Side-chain recognition between a minibinder and ribose-5-phosphate isomerase A

The surface considered here lies on ribose-5-phosphate isomerase A from Acinetobacter baumannii. It spans loops, strands and parts of helices, and mixes aromatic and aliphatic side chains with charged ones. The binder is an 89-residue helical miniprotein.

Target sequence: MSLYATQDEKKQAAAKAALKHLPKGGILGVGTGSTVNFLIDLLPELQLEAAVASSQATADRLKKLGIEVVDMNHVVSLDAYVDGADEIDRHMHMIKGGGAALTREKIVASIAKKFVCIVDDSKWVDQLGRDFPLPVEVIPMARSAVARKLVSLGGDPVYREGVVTDNGNVILDVFNLNILNAIDLEKTINNIPGVVTNGIFALNPATIAIVATNDGIEERTAQ

Starting binder sequence: MKEELEYYLKKHKNFREKVVSGEINDDEELRKAAREMKKEILPLKVPADTEDERHLQQKLLSKMFRAYLEIKNVLREKRKEAGLPDEDD

This is the structural model for those sequences.
Amino acid sequence: MSLYATQDEKKQAAAKAALKHLPKGGILGVGTGSTVNFLIDLLPELQLEAAVASSQATADRLKKLGIEVVDMNHVVSLDAYVDGADEIDRHMHMIKGGGAALTREKIVASIAKKFVCIVDDSKWVDQLGRDFPLPVEVIPMARSAVARKLVSLGGDPVYREGVVTDNGNVILDVFNLNILNAIDLEKTINNIPGVVTNGIFALNPATIAIVATNDGIEERTAQ
Amino acid sequence: MKEELEYYLKKHKNFREKVVSGEINDDEELRKAAREMKKEILPLKVPADTEDERHLQQKLLSKMFRAYLEIKNVLREKRKEAGLPDEDD
């Protein structure tokens, strides 16, 4: 029997439990998505100096709460980055990009000392990519060439119609990839001409996962 | 939207189970089913107004694609055992 009646309650609980892992004051890197939105509503408690946003949607939400959003080019490093994931495993490797913000999420996360991942337990998996496709952000002129290369890697790429990222690019959702070595595959796909980034977050994994389960909040680290 | 995707998931899961168990093992029937599943997956557009709906849609599509791949693998192995060439697509 679950302590939470809805997924939104799980997201709220994970967001609240994450606050103690975030800096009080200073500059926070803030991800994108519904779970993060619950966290953003709580951020005034931290009295942040500013935030770096992973998307225009996140920037807009932070500004409505009176939190200054700064240009990442003016920030050397971040004490923390907080975000959700579409999948996360025991290595703290993730799939992200269901909301099409993966490129800026990866960029902001890359300068953070720690990555606090907030998820409900439906996102916890034994192997990445078996139950969720891998998003790949692609420069529009390269869509077909990248798709053919992704097929050669064993995937079934599908164009995400109606979506243009904040960077002006398109998304291919790649089904049936067998992600046995997430680090190697992240590198391989990122090396394809025309790929901006892909949704594997293994080179810079989460530092800690705050997981809302039926029995309450669990804090998990890499095994 | 969720009900539509769950319908397709259950349909493909049930068919996959029949193929794996050997209840459906006719070459022509398997090929027809594989083509029909691919035809249903690729153009499937179910409205997803929320992040949770989009996430569920992607998860269900992933399971449908996996079921399709498993059927193709069964067909490939049966044709190999019969000395037949691999079937493209």
């Amino acid at each position: 029997m679950s302590l939470y009646a809805t997924q939104d309650e799980k997201k709220q609980a994970a967001a609240k439990a994450a606050l103690k892992h975030l800096p009080k004051g200073g500059i926070l890197g803030v991800g994108t998505g519904s779970t993060v939105n619950f966290l953003i509503d709580l951020l005034p408690e931290l009295q942040l100096e500013a935030a770096v946003a992973s998307s225009q949607a996140t920037a807009d939400r932070l500004k409505k709460l009176g939190i200054e959003v700064v240009d990442m080019n003016h920030v050397v490093s971040l004490d923390a980055y907080v975000d959700g994931a579409d999948e996360i495993d025991r290595h703290m490797h993730m799939i992200k990009g269901g909301g099409a913000a993966l490129t800026r999420e990866k960029i902001v996360a890359s300068i953070a000392k720690k990555f606090v991942c907030i998820v409900d337990d439906s996102k916890w998996v034994d192997q990445l990519g078996r139950d969720f496709p891998l998003p790949v952000e692609v420069i529009p002129m390269a869509r077909s060439a990248v798709a053919r290369k992704l097929v050669s890697l064993g995937g079934d790429p599908v164009y995400r119609e109606g979506v243009v990222t904040d960077n002006g690019n398109v998304i291919l959702d790649v089904f049936n990839l067998n992600i046995l070595n997430a680090i190697d595959l992240e590198k391989t796909i990122n090396n394809i001409p025309g790929v901006v980034t892909n949704g594997i977050f293994a080179l810079n994994p989460a530092t800690i996962a705050i997981v809302a389960t039926n029995d309450g909040i669990e804090e998990r680290t890499a095994q | 939207m969720k009900e539509e995707l769950e319908y397709y998931l259950k349909k493909h899961k049930n068919f996959r189970e029949k193929v794996v168990s050997g209840e459906i093992n006719d070459d022509e029937e398997l090929r027809k089913a594989a083509r029909e599943m691919k035809k249903e997956i690729l153009p499937l557009k179910v409205p997803a107004d929320t992040e949770d709906e989009r996430h569920l849609q992607q998860k269900l599509l992933s399971k449908m694609f996996r079921a399709y791949l498993e059927i193709k693998n069964v067909l490939r192995e049966k044709r190999k055992e019969a000395g037949l060439p691999d079937e493209d697509d």

All structures, and all verdicts on whether an edit helps, harms or preserves binding, are computed rather than measured. Each round edits the working design, the best so far, and is compared with it. Edited residues always belong to the binder, and the residues they touch to the target.

Round 1. Q58K, K59R and F65Y alter helix 3 of the starting design, which has no reliable placement on the target and so no assignable contacts. The variant is a poorer predicted binder and is dropped. It cannot be placed reliably either, so contacts offer no explanation.

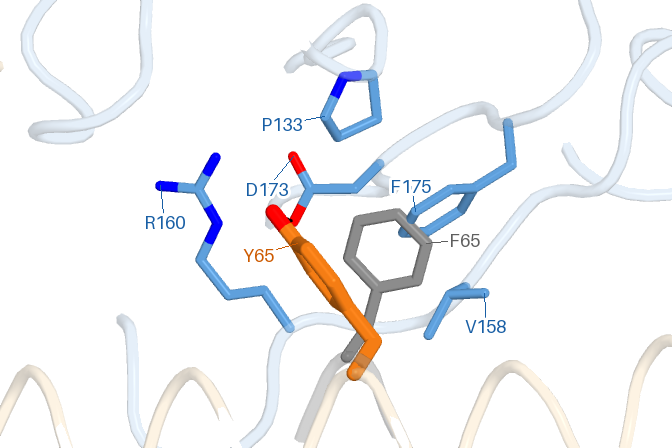
F65Y near target P133, V158, R160, D173 and F175, with the old binder overlaid on the new pose, the old side chain gray, the new one orange and target residues blue. In every panel, a dashed line is a polar contact in that particular model; only those that persist from model to model count as bonds in the text.

Round 2. H55Y and Y68R replace two other helix 3 residues, whose contacts are likewise unknown. The modelled interface improves, and both edits enter the working design. The binder now has a defined position, with Y55 against target K123 and F132, while R68 finds no lasting partner. The larger tyrosine ring plausibly suits the phenyl ring and the lysine's hydrocarbon stem, although an indirect effect of Y68R cannot be excluded.

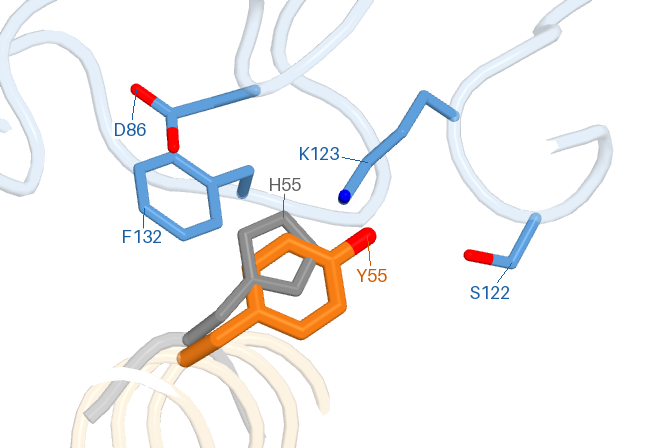
H55Y with target D86, S122, K123 and F132.

Round 3. K45A shortens a loop lysine that rests on target V158. The design is predicted to bind better, and the edit is kept. A45 only grazes V158, while binder R54 gains contact with target G98 and binder D89 comes near the similarly charged target D156. Removing a long, charged side chain from beside a nonpolar one may let the binder settle more comfortably.

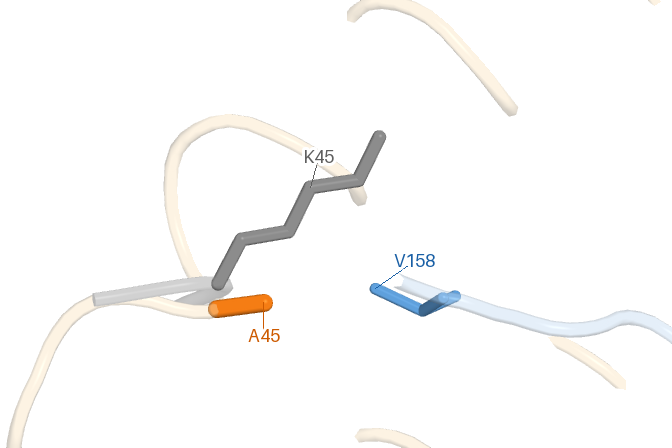
K45A beside target V158.

Round 4. Y55Q replaces the ring lying against K123 and F132, and R66Y replaces an arginine that hydrogen-bonds to the backbone of target R130. The modelled interface deteriorates sharply, and neither edit is retained. The binder no longer has a dependable pose. Glutamine lacks an aromatic face and tyrosine lacks arginine's charged, hydrogen-bonding tip, so either loss could be responsible.

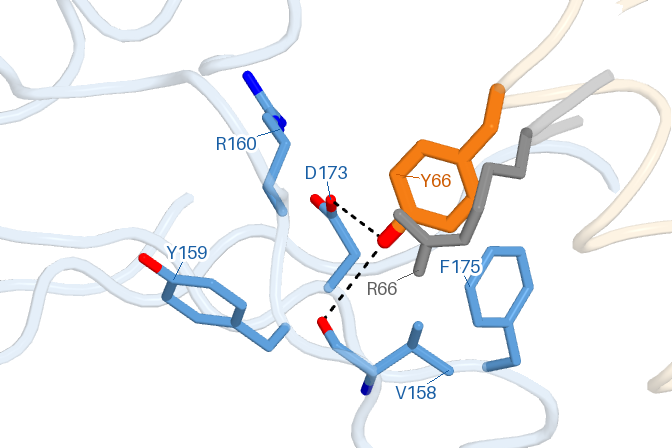
R66Y with target V158, Y159, R160, D173 and F175, the old binder overlaid on the new pose.

Round 5. The edits are Q58S, K59Y and R66H. Q58 lies on target F132 and P133 and hydrogen-bonds to D173, K59 brushes D131 and F132, and R66 bonds to the R130 backbone. This variant is a far poorer predicted binder and is set aside. Its placement is uncertain. Serine and histidine are probably too short to reach the old partners, and a second large setback involving R66 points to that residue without isolating it.

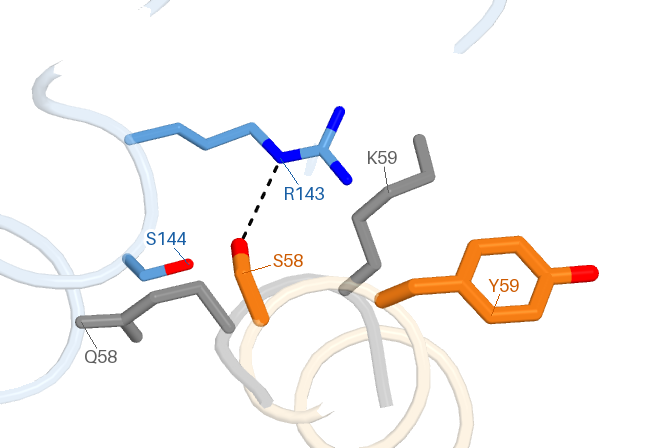
Q58S and K59Y with target R143 and S144, the old binder overlaid on the new pose.

Round 6. R54K, Q58K and S62A come together. R54 touches target G98 and bonds to its backbone, close to the positive R160; Q58 bonds to D173; S62 sits against D131 and F175. The variant is predicted to bind worse, so the working design stands. K54 has no steady partner, K58 meets F132, P133, D173 and R160, and A62 adds F132. Binder R66 trades its bond to R130 for a backbone hydrogen bond with target N176, and binder R16 approaches target R130. Lost hydrogen bonds and neighbouring positive charges may share the blame.

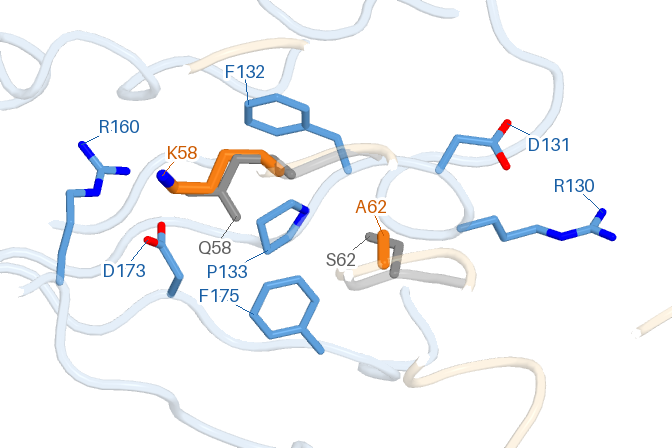
Q58K and S62A with target R130, D131, F132, P133, R160, D173 and F175.

Round 7. K59L changes a lysine at the fringe of D131 and F132. F65H changes a residue that lies against target D156, V158 and F175 and forms a backbone hydrogen bond with N176. The result is predicted to bind far worse and is discarded. No trustworthy pose remains. The likelier cause is putting a smaller, polar ring against V158 and F175, though K59L may contribute.

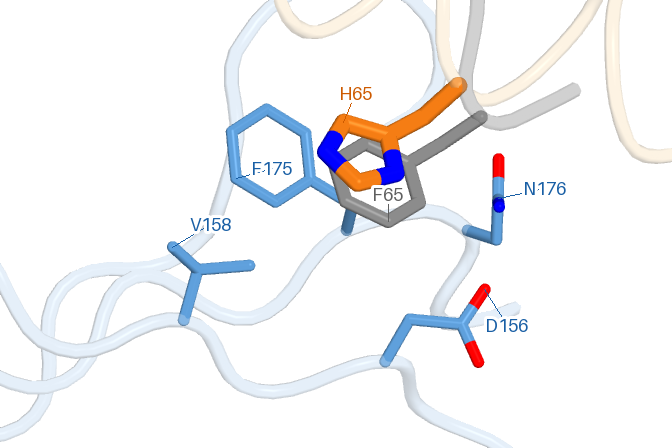
F65H with target D156, V158, F175 and N176.

Round 8. E51H and Q58V replace two hydrogen-bonding residues: E51 touches target G33 and bonds to the side chain and backbone of S34, while Q58 bonds to D173. Predicted binding is essentially unchanged, and the edits are not adopted. H51 scarcely reaches S34, V58 still covers F132 and P133, and binder D52 loses both its salt bridge to target K11 and its proximity to the negative D8. Binder P47 and R54 now touch target R160, and R54 forms a salt bridge with D173. These gains may offset the losses.

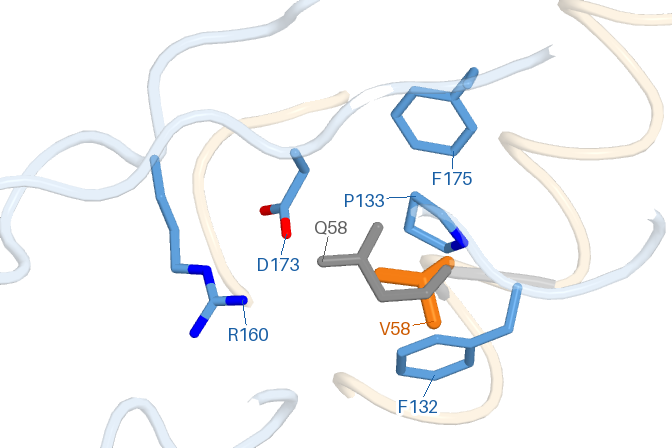
Q58V with target F132, P133, R160, D173 and F175.

Round 9. R54A, Q58R and S62A revisit the arginine at G98, the glutamine bonded to D173 and the serine against D131 and F175. The modelled interface improves slightly, and all three are carried forward. A54 makes no stable contact, and A62 keeps the serine's partners. R58 lies on F132, P133 and R160 and forms a salt bridge with D173, which may compensate for the like charge of R160. Since round 6 also contains S62A, the difference between the two variants lies at positions 54 and 58.

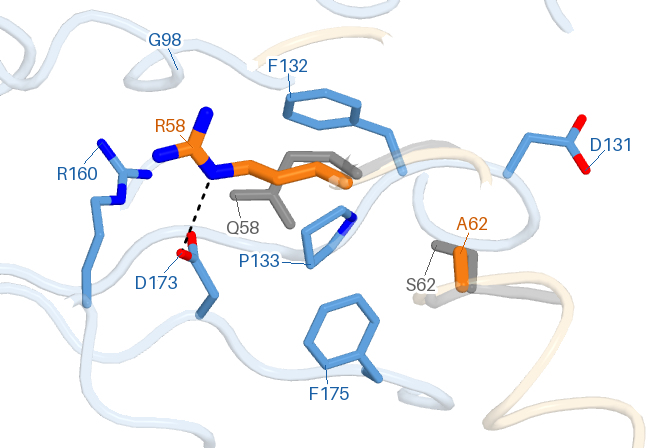
Q58R and S62A with target G98, D131, F132, P133, R160, D173 and F175.

Round 10. F15Y alters a helix 1 residue with no regular target contact, and R58Q exchanges the arginine paired with D173 for the earlier glutamine. This is a slightly better predicted binder and becomes the working design. Y15 stays off the target, while Q58 again covers F132 and P133 and bonds to D173. A neutral amide may serve that aspartate without repelling R160, but the share due to F15Y is unknown.

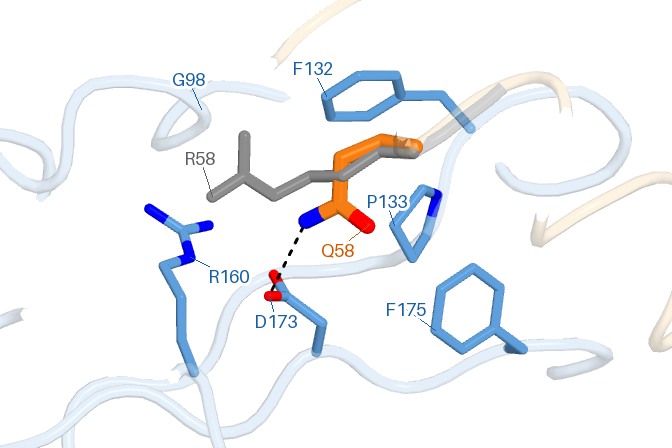
R58Q with target G98, F132, P133, R160, D173 and F175.

Round 11. K13R and N14A change helix 1 residues that lack steady partners, and K59R changes a lysine that skims target S122, D131 and F132. The modelled interface holds level, and the working design stays as it is. R59 makes the same light contacts, and R13 and A14 gain none. Elsewhere, binder E51 gains target G33 and binder A62 gains F132, while binder L42 leaves V158, small shifts that may cancel.

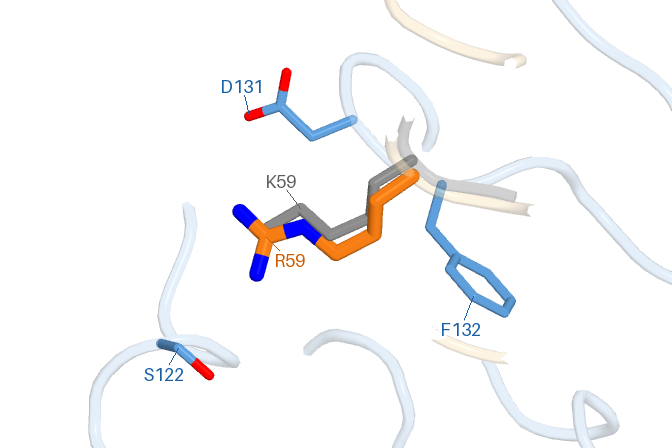
K59R with target S122, D131 and F132.

Round 12. E17D shortens a helix 1 glutamate that does not engage the target, and K59R again replaces the lysine skimming S122, D131 and F132. The design is predicted to bind slightly better, and both edits stay. D17 has no partner and R59 touches as lightly as the lysine, so the contacts do not explain the gain.

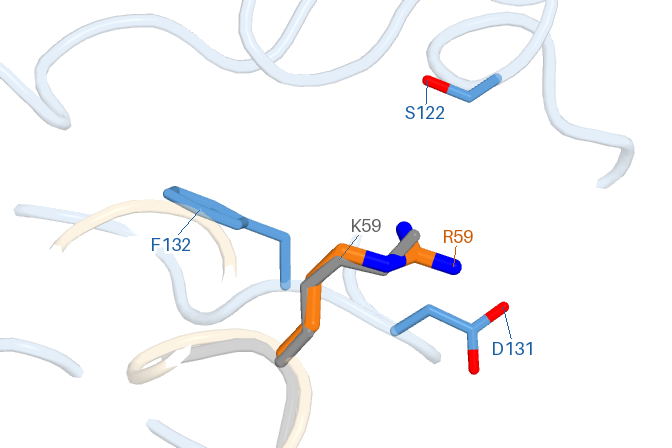
K59R beside target S122, D131 and F132.

Round 13. K13R in helix 1 and D27I in helix 2 replace residues with no persistent target contact. The modelled interface improves a little, and the pair joins the working design. Neither new side chain engages the target. An effect on the binder's own helices is possible, but the contacts supply no reason.

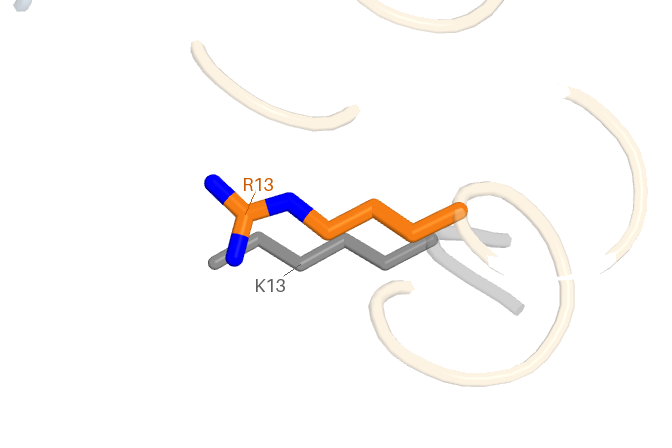
K13R, with no target residue near enough to be drawn.

Round 14. H12F changes a helix 1 histidine without a steady partner, and Q58L replaces the glutamine that covers F132 and P133 and bonds to D173. Predicted binding is about the same, and neither edit is taken up. F12 stays off the target, and L58 touches all three partners without the hydrogen bond. Binder D52 bonds to target S34 as binder E51 loosens its hold there, binder R59 bonds to the S122 backbone, and binder K63 meets D131. As in round 8, the bond from position 58 seems dispensable when packing persists and other contacts adjust.

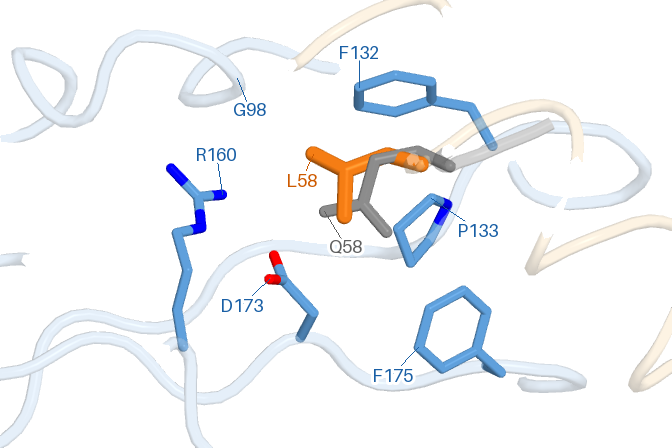
Q58L with target G98, F132, P133, R160, D173 and F175.

The best design of the series is that of round 13, a far better predicted binder than the start, with a confidently modelled interface. It carries K13R, F15Y, E17D, D27I, K45A, R54A, H55Y, K59R, S62A and Y68R.

Final binder sequence: MKEELEYYLKKHRNYRDKVVSGEINDIEELRKAAREMKKEILPLAVPADTEDEAYLQQRLLAKMFRARLEIKNVLREKRKEAGLPDEDD

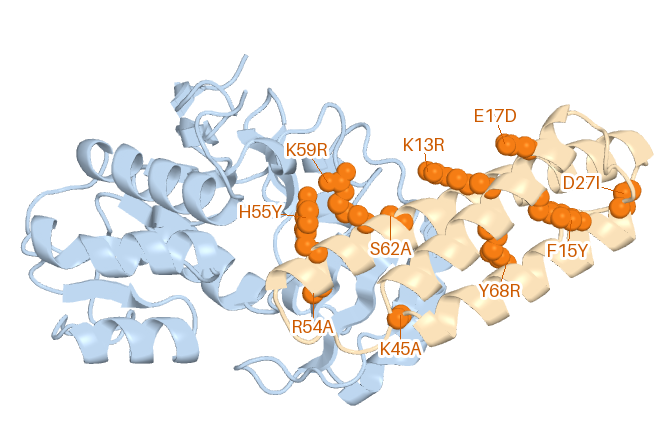
The whole final complex, with the target pale blue, the binder pale orange and side chains that differ from the start as orange spheres.

The predictions favor a binder that presents two aromatic side chains from helix 3: tyrosine at 55 against target K123 and F132, and phenylalanine at 65 against V158 and F175. They also favor arginine at 66, which in the final model bonds to the target's R130 backbone and pairs with D131. Position 58 suits a side chain that covers F132 and P133; glutamine adds a bond to D173, though variants with valine, leucine or arginine fare comparably.

Around this core, binder L42, L61, A62 and L69 supply nonpolar packing, the acidic E51 and D52 reach target S34 and K11, and alanine is preferred to lysine at 45. The predictions argue against small polar replacements at 55 or 65, giving up R66, and serine or lysine at 58, although each of these cautions rests on edits made in combination.